# Exploring a minibinder against glutamine cyclotransferase

The target is a glutamine cyclotransferase from Actinomycetota, possibly a single domain of it.

Target sequence: MWAGAAVVVAVGWAATTAANAGPGDATAPVIEPVVLEELAHDPEAFTQGLEIDGAVLYEGTGLAGASQMRELDPSTGAVRREVPMPGNYFGEGITVVGDRIWQLTYRDGVAVEWDTATLSPIREVPLDGEGWGLCFDGERLIRSDGTDRLRFQDPADLTEIGGVDVARDGHALRGLNELECVGGQVWANVWPGDNIVRIDPGTGAVDLVVNASGLRMRGIPPSAQVLNGIAHVQGSEFLLTGKNWPKTFRVQLGR

Starting minibinder, 64 residues: MTEMEKKVVEKAKELNGYAPADDIRVYEFKHYYIVNLIRDDDDDDDSFELFVFNKKGELLAKNI

Here is the predicted structure of the unmutated complex.
């Protein structure tokens, strides 16, 4: 049994305190998701990326020979379209940039650009190192690779343009996985386990921790792997799922 | 366990240097197998190993 116990810090105020705390000043508050709704999720999906754009929920899945780009119904989780990745690529994180989607690969040395209208691959660009998570903040791509570093990249071709090292309470936080860019901050799954952190990409400081381990008590079987996949709905509402999870949860994070 | 499940478990152990494991889990999915090697060692970062194999028993992923 995986015992992904996070250090629980009892704080009197959650998201507001986290927003006001400076890097290394205090322990980031820990919250739990408030479940609003449960949706379907394909238990065969090795989820590596999740993002809402308008009326579509996109999902990137991993594992060589099984990796896909998918369109899902964001209100039900039902699969509308699914397309295999080209070649034998191991798919990783995704993000939407305009009418295109970038999909990273784990170690295949490329990222794939997709057309949203046709859901077809258009081109590949070089990717140096591992691809894990990806999100678009409106100006740049932000990528994780399982280390404590977020890499900043040009949305046109993934040329690296910078980065930041991530710390929680002054200590390097490794295992940065699937990402979601929201309001100038980055939400990240933390591998291995069921924590999500919120990161200021300007400083690398974690100002909020989400302990989502309680979701496993809501019909998530032992065969399900780590929590992975964060899609912003609106305000403080998100969709969360995991690798081989039979459910996607619509949750409120904070407030 | 099936013969392929035994094979992927043994391969995972070999890839893990035959380090002791307190619990060994194998799960069959439609297109792959997942093996978890679990060591209950008081907050040790190395307490959980994940291996994914295709239906031919070839490694697809480790710890991702």
């Amino acid at each position: 049994m995986w015992a992904g116990a996070a250090v629980v810090v009892a704080v009197g105020w959650a998201a507001t305190t986290a927003a006001n705390a400076g890097p290394g000043d205090a322990t980031a508050p820990v919250i739990e998701p408030v479940v609003l709704e449960e949706l379907a999720h394909d238990p065969e999906a090795f989820t590596q990326g999740l993002e809402i754009d308008g009326a579509v929920l996109y999902e990137g899945t991993g594992l060589a020979g099984a990796s896909q780009m998918r369109e899902l119904d964001p209100s039900t989780g039902a699969v509308r379209r699914e397309v295999p990745m080209p070649g034998n690529y191991f798919g990783e994180g995704i993000t939407v940039v305009g009418d295109r989607i970038w999909q990273l690969t784990y170690r295949d040395g490329v990222a794939v650009e997709w057309d949203t209208a046709t859901l077809s691959p258009i081109r590949e660009v070089p990717l140096d190192g591992e691809g894990w998570g990806l999100c678009f903040d409106g100006e740049r791509l932000i990528r994780s690779d399982g280390t404590d570093r977020l890499r900043f990249q040009d949305p046109a071709d993934l040329t690296e343009i910078g980065g930041v090292d991530v710390a929680r309470d002054g200590h390097a936080l490794r295992g940065l996985n699937e990402l979601e860019c929201v309001g100038g901050q980055v939400w990240a799954n933390v591998w291995p386990g069921d924590n999500i952190v919120r990161i200021d990409p300007g400083t690398g400081a974690v100002d909020l921790v989400v302990n989502a381990s309680g979701l496993r008590m809501r019909g998530i079987p032992p065969s399900a792997q780590v929590l992975n996949g964060i899609a912003h709905v609106q305000g403080s509402e998100f969709l969360l799922t995991g690798k081989n999870w039979p459910k996607t949860f619509r949750v409120q994070l904070g407030r | 366990m099936t013969e392929m499940e035994k094979k992927v478990v043994e391969k995972a152990k070999e890839l893990n240097g035959y380090a002791p494991a307190d619990d060994i889990r194998v799960y069959e999915f439609k297109h792959y197998y997942i093996v978890n090697l679990i060591r209950d060692d008081d907050d040790d970062d190395d307490s959980f190993e994940l291996f994914v194999f295709n239906k031919k028993g070839e490694l697809l992923a480790k710890n991702i």

The site is mostly loops. There the target offers nonpolar and aromatic surfaces, including F46, L63, F90, Y106 and W191, alongside polar E44, Q225 and N244.

Nothing here is measured in a lab: all structures and binding effects are computed. Each mutant is built from and compared with the working design, the best one so far. Substitutions are always in the binder, and target residues are labelled as such.

## N36S

Problem: What does a shorter polar side chain, N36S, do in strand 2?

Solution: It is expected to hurt. N36 hydrogen-bonds to target Q225, while serine only grazes it, probably lacking the reach.

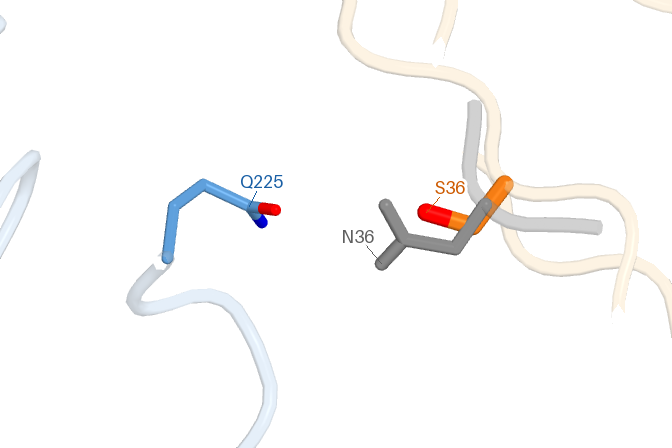
N36S beside target Q225, with the old side chain gray, the new one orange and the target blue. These views use one predicted model apiece and draw its polar contacts as dashes; the text goes by what most predictions agree on, which may be fewer bonds.

## L50Q

Problem: How does strand 3 take the polar substitution L50Q?

Solution: Predicted affinity is far lower. Leucine rests against target Q225. Glutamine hydrogen-bonds to it instead, and binder V52 loses target F46. The new bond may not repay the cost of stripping water from an amide.

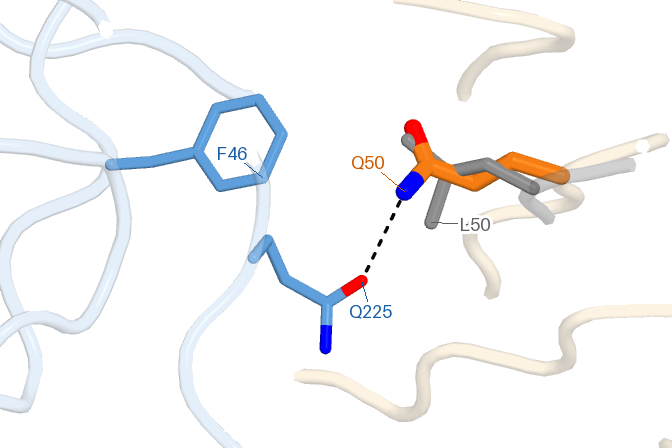
L50Q with target F46 and Q225.

## N63R

Problem: Does the C-terminal loop suit the positive charge of N63R?

Solution: The mutant comes out behind in the prediction. Asparagine lies against target W191, whereas arginine only skims target W191 and Y106, and the contacts of binder I64 rearrange. A long, charged chain may settle poorly here.

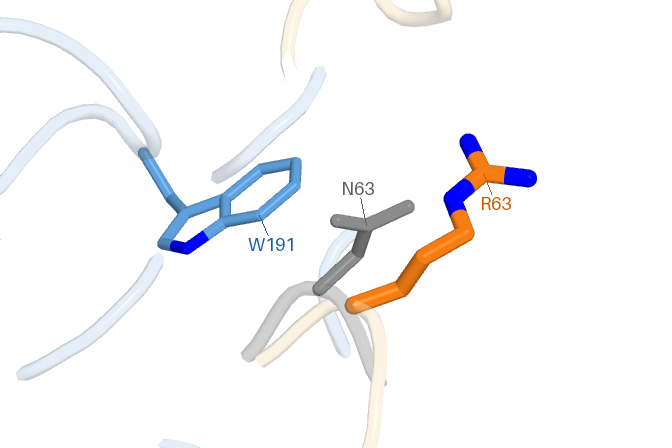
N63R near target W191.

## L60W

Problem: What happens when L60W puts a large ring on strand 4?

Solution: Predicted affinity drops. Both side chains touch target L63, and the binder even gains contacts elsewhere, so the contacts leave this result unexplained.

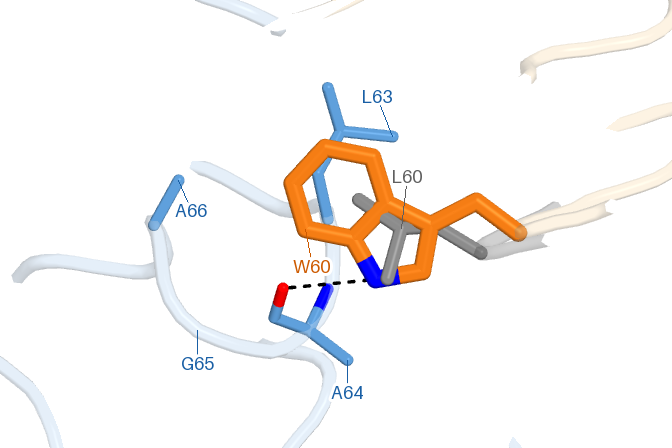
L60W with target L63, A64, G65 and A66.

## A61I

Problem: How does A61I, adding branched bulk to strand 4, fare?

Solution: It falls behind in the prediction. Alanine already meets target F90, and isoleucine reaches target Y106 too. Crowding is one possible reason that the extra contact doesn't pay.

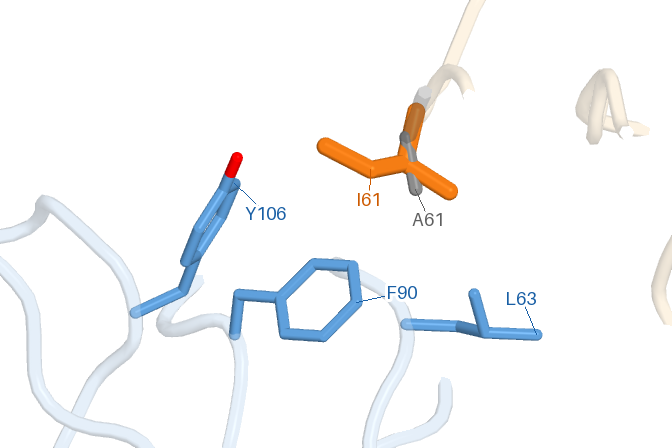
A61I among target L63, F90 and Y106.

## A19I/Y32F

Problem: What comes of A19I/Y32F, which enlarges one loop residue and removes a hydroxyl from another?

Solution: The pair is expected to hurt badly. Y32 hydrogen-bonds to target N244 and the backbone of target E44. Phenylalanine keeps its contact with target L63 but can make neither bond. Position 19 has no lasting target contact either way, so the hydroxyl is the likelier cause, though it is not tested alone.

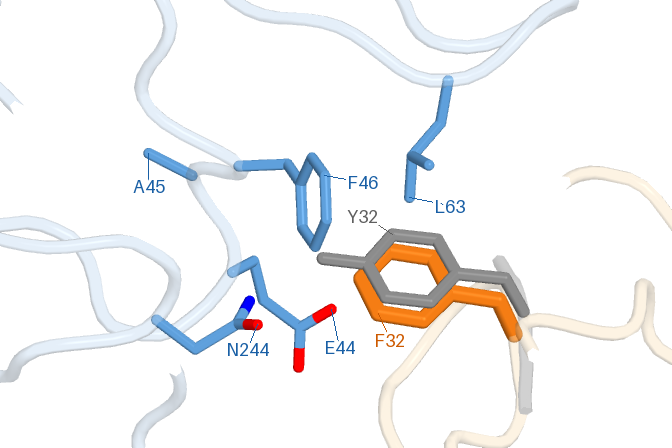
Y32F with target E44, F46, L63 and N244.

## L50V

Problem: What about a smaller nonpolar residue in strand 3, L50V?

Solution: Predicted affinity is about the same, and L50 stays. Valine gives up leucine's close contact, just brushing target Q225 and W191. Set beside L50Q, this suggests that nonpolar character matters more than reach.

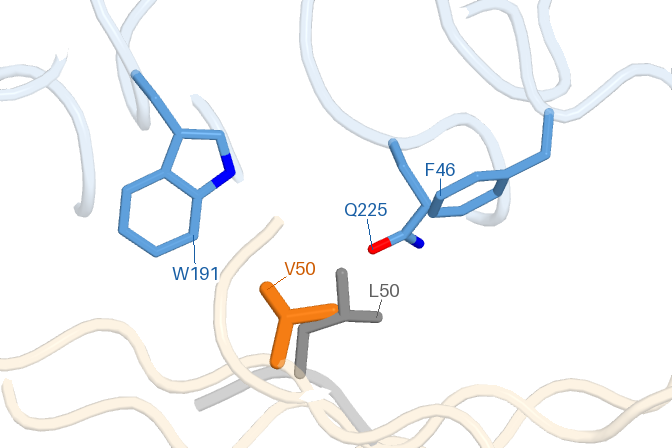
L50V with target F46, W191 and Q225.

## I38F/N63W

Problem: What do the rings of I38F/N63W do in strand 2 and the C-terminal loop?

Solution: The prediction hardly moves, and neither is kept. Position 38 stays off the interface, while tryptophan lies against target W191 as asparagine does. Barring offsetting effects, position 63 seems to tolerate uncharged bulk.

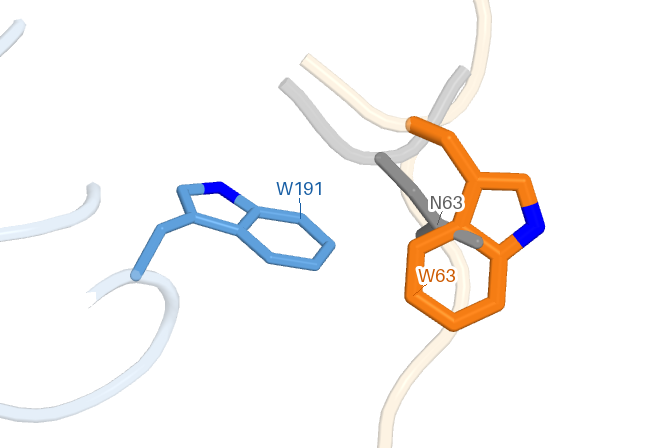
N63W beside target W191.

## L60P/I64V

Problem: How does L60P/I64V, changing strand 4 and the chain's end, turn out?

Solution: Predicted affinity is lower. L60 touches target L63, and I64 sits against target Y106 and W132 with a backbone hydrogen bond to target K243. Neither replacement holds a contact, and the binder shifts position. Proline, lacking a backbone NH, may disturb the strand, but the two effects can't be separated.

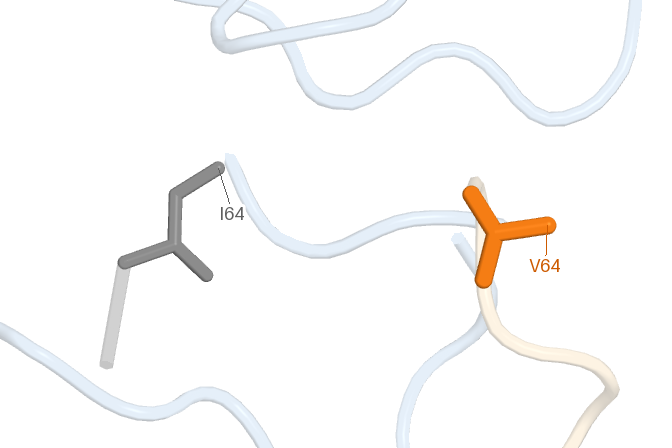
I64V, with the old binder overlaid on the new pose.

## F29R/N36D

Problem: What follows when F29R/N36D adds charges to a loop and strand 2?

Solution: This mutant trails in the prediction. Arginine keeps phenylalanine's contacts with target E44 and N244 and adds a hydrogen bond to the backbone of target S223. Aspartate loses the bond to target Q225. That echoes N36S, although either substitution could be responsible.

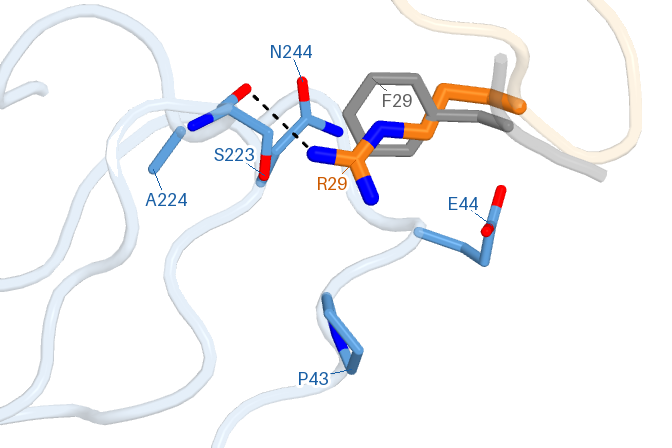
F29R with target E44, S223 and N244.

## Y32L/F48Y

Problem: What if Y32L/F48Y removes a loop tyrosine and adds one to strand 3?

Solution: It comes out far behind in the prediction. No reliable bound arrangement emerges, so the new contacts are unknown. Leucine's side chain, however, cannot replace tyrosine's hydrogen bonds to target E44 and N244.

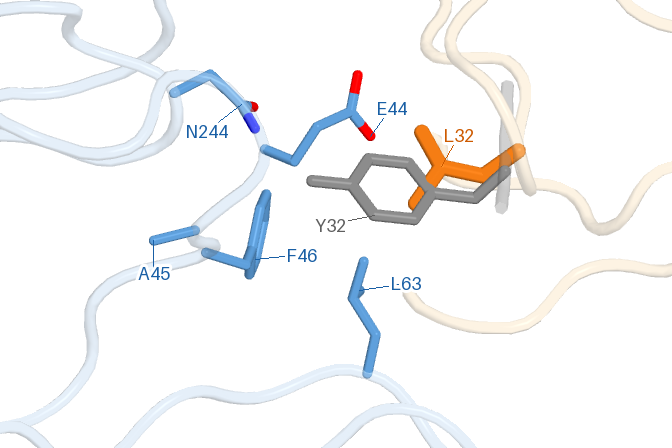
Y32L with target E44, F46, L63 and N244.

## I38S/F48Y

Problem: How does I38S/F48Y, adding hydroxyls to strands 2 and 3, compare?

Solution: It is roughly level in the prediction and is not adopted. Position 38 remains out of contact, while Y48 turns a glancing touch on target Q225 into a hydrogen bond. Since F48Y appears tolerated, Y32L probably explains the previous result.

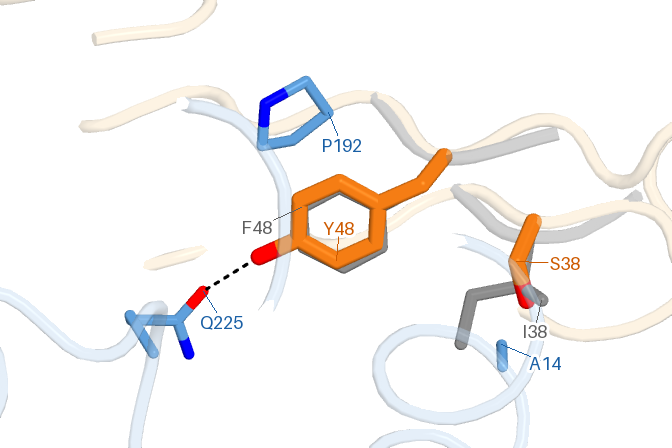
I38S/F48Y with target A14, P192 and Q225, the old binder overlaid on the new pose.

## F48M/L60F

Problem: What does F48M/L60F do by dropping a ring from strand 3 and adding one to strand 4?

Solution: Predicted affinity falls sharply. Methionine loses the faint contact with target Q225, and position 60 trades target L63 for target A64. As with L60W, a ring may fit poorly, but F48M could share the blame.

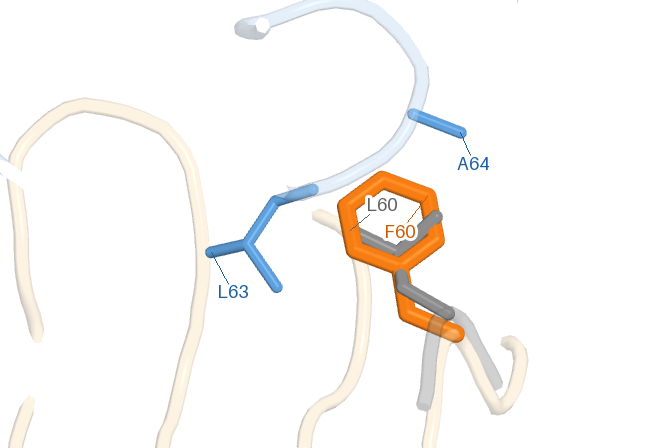
L60F beside target L63 and A64.

## Y27F/K62H

Problem: What is the effect of Y27F/K62H, in strands 1 and 4?

Solution: The pair is expected to help, and it becomes the working design. Either ring at 27 rests on target P222 and S223, and either residue at 62 only grazes target Y106. Shedding a hydroxyl or a charge might ease burial, but the unchanged contacts single out neither.

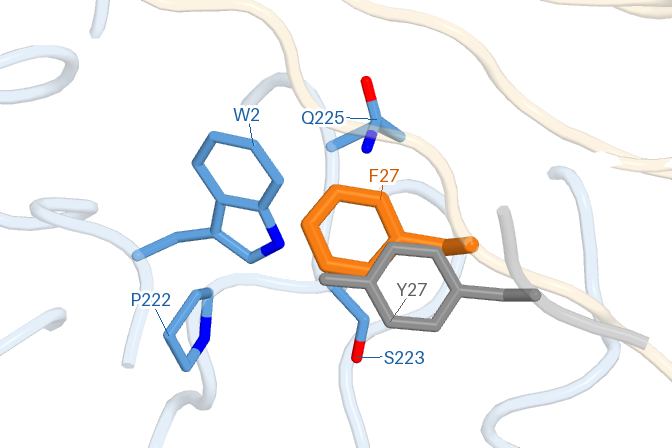
Y27F with target P222, S223 and Q225.

## E49Q

Problem: Does removing a negative charge from strand 3 with E49Q matter?

Solution: Predicted affinity is higher, so E49Q joins Y27F/K62H in the working design. Neither residue at 49 holds a target contact, though binder I64 gains one with target F90. The effect is presumably indirect, perhaps electrostatic.

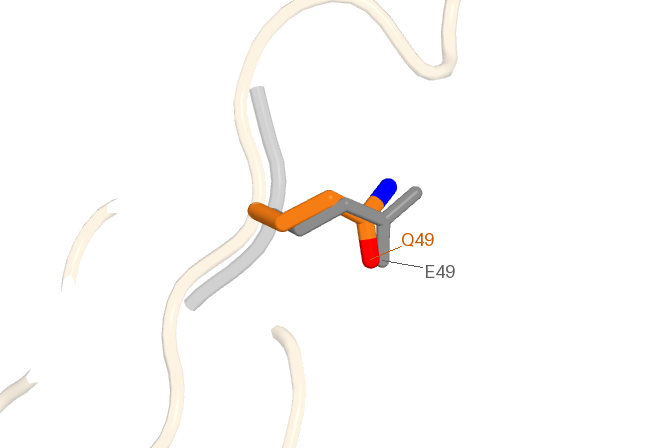
E49Q, with no target residue near enough to draw.

## H31Y/L50Q

Problem: How does H31Y/L50Q, pairing a loop tyrosine with a strand 3 glutamine, fare?

Solution: It is expected to hurt a great deal. Position 31 only brushes target E44, before and after. Q50 again swaps packing for a hydrogen bond to target Q225, and binder V52 again loses target F46, which points to L50Q.

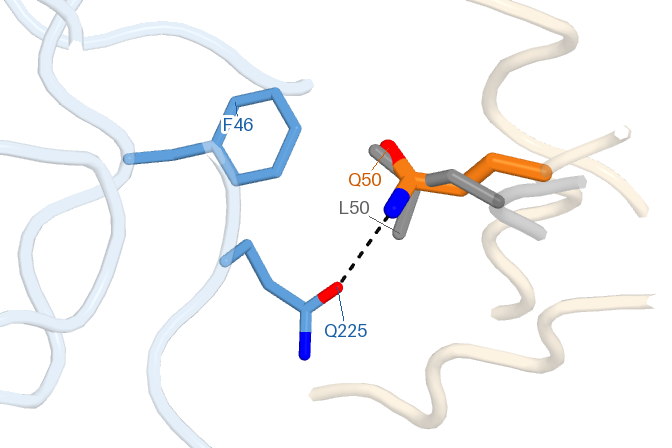
L50Q beside target F46 and Q225.

## I24V/L50Q

Problem: And I24V/L50Q, which pairs that glutamine with a smaller residue in strand 1?

Solution: It comes out behind in the prediction. Position 24 makes no lasting target contact in either form, and Q50 hydrogen-bonds to target Q225 where leucine packs. The contacts don't show why the loss is milder than in the other L50Q mutants.

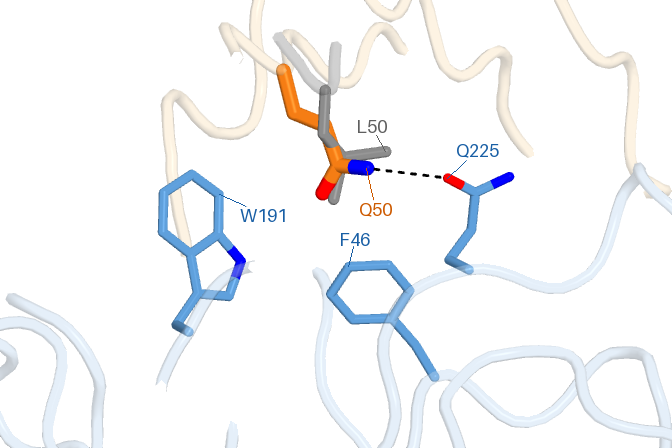
L50Q among target F46, W191 and Q225.

## What the target wants

The best design is Y27F/E49Q/K62H. It comes out far ahead of the start in the prediction, with a confidently modelled interface.

Final sequence: MTEMEKKVVEKAKELNGYAPADDIRVFEFKHYYIVNLIRDDDDDDDSFQLFVFNKKGELLAHNI

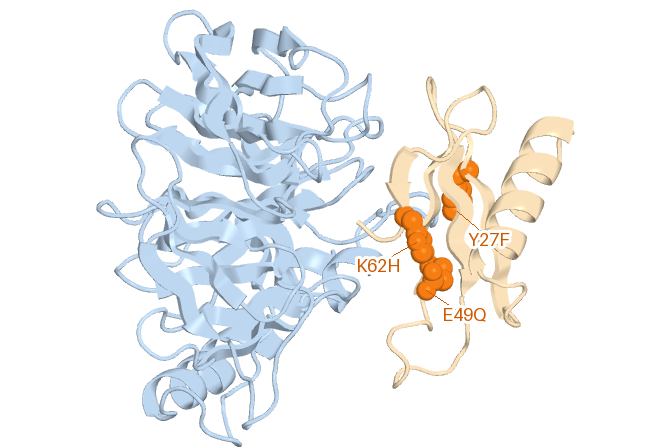
The final complex, with the target pale blue, the binder pale orange and the changed side chains as orange spheres.

The predictions favor a few well-placed hydrogen bonds amid nonpolar packing. Binder position 32 calls for tyrosine, bridging the target's E44 backbone and N244, and position 36 for asparagine, reaching target Q225. Position 50 does best with leucine or valine, 61 with small alanine, and 63 with an uncharged residue against target W191.

Around these, binder F27 covers target P222 and S223, while binder F29 and K30 meet target E44. Binder F48 lies on target W191 and P192, V52 on target F46 and L63, and I64 among target F90, Y106 and W132.

The predictions also favor neutral glutamine at 49, and F27 together with H62. They disfavor glutamine at 50, serine at 36, tryptophan at 60, isoleucine at 61, arginine at 63, and every tested pair that replaces Y32 or L60. On this target, preserving the existing hydrogen bonds is expected to serve better than adding bulk or new polar contacts.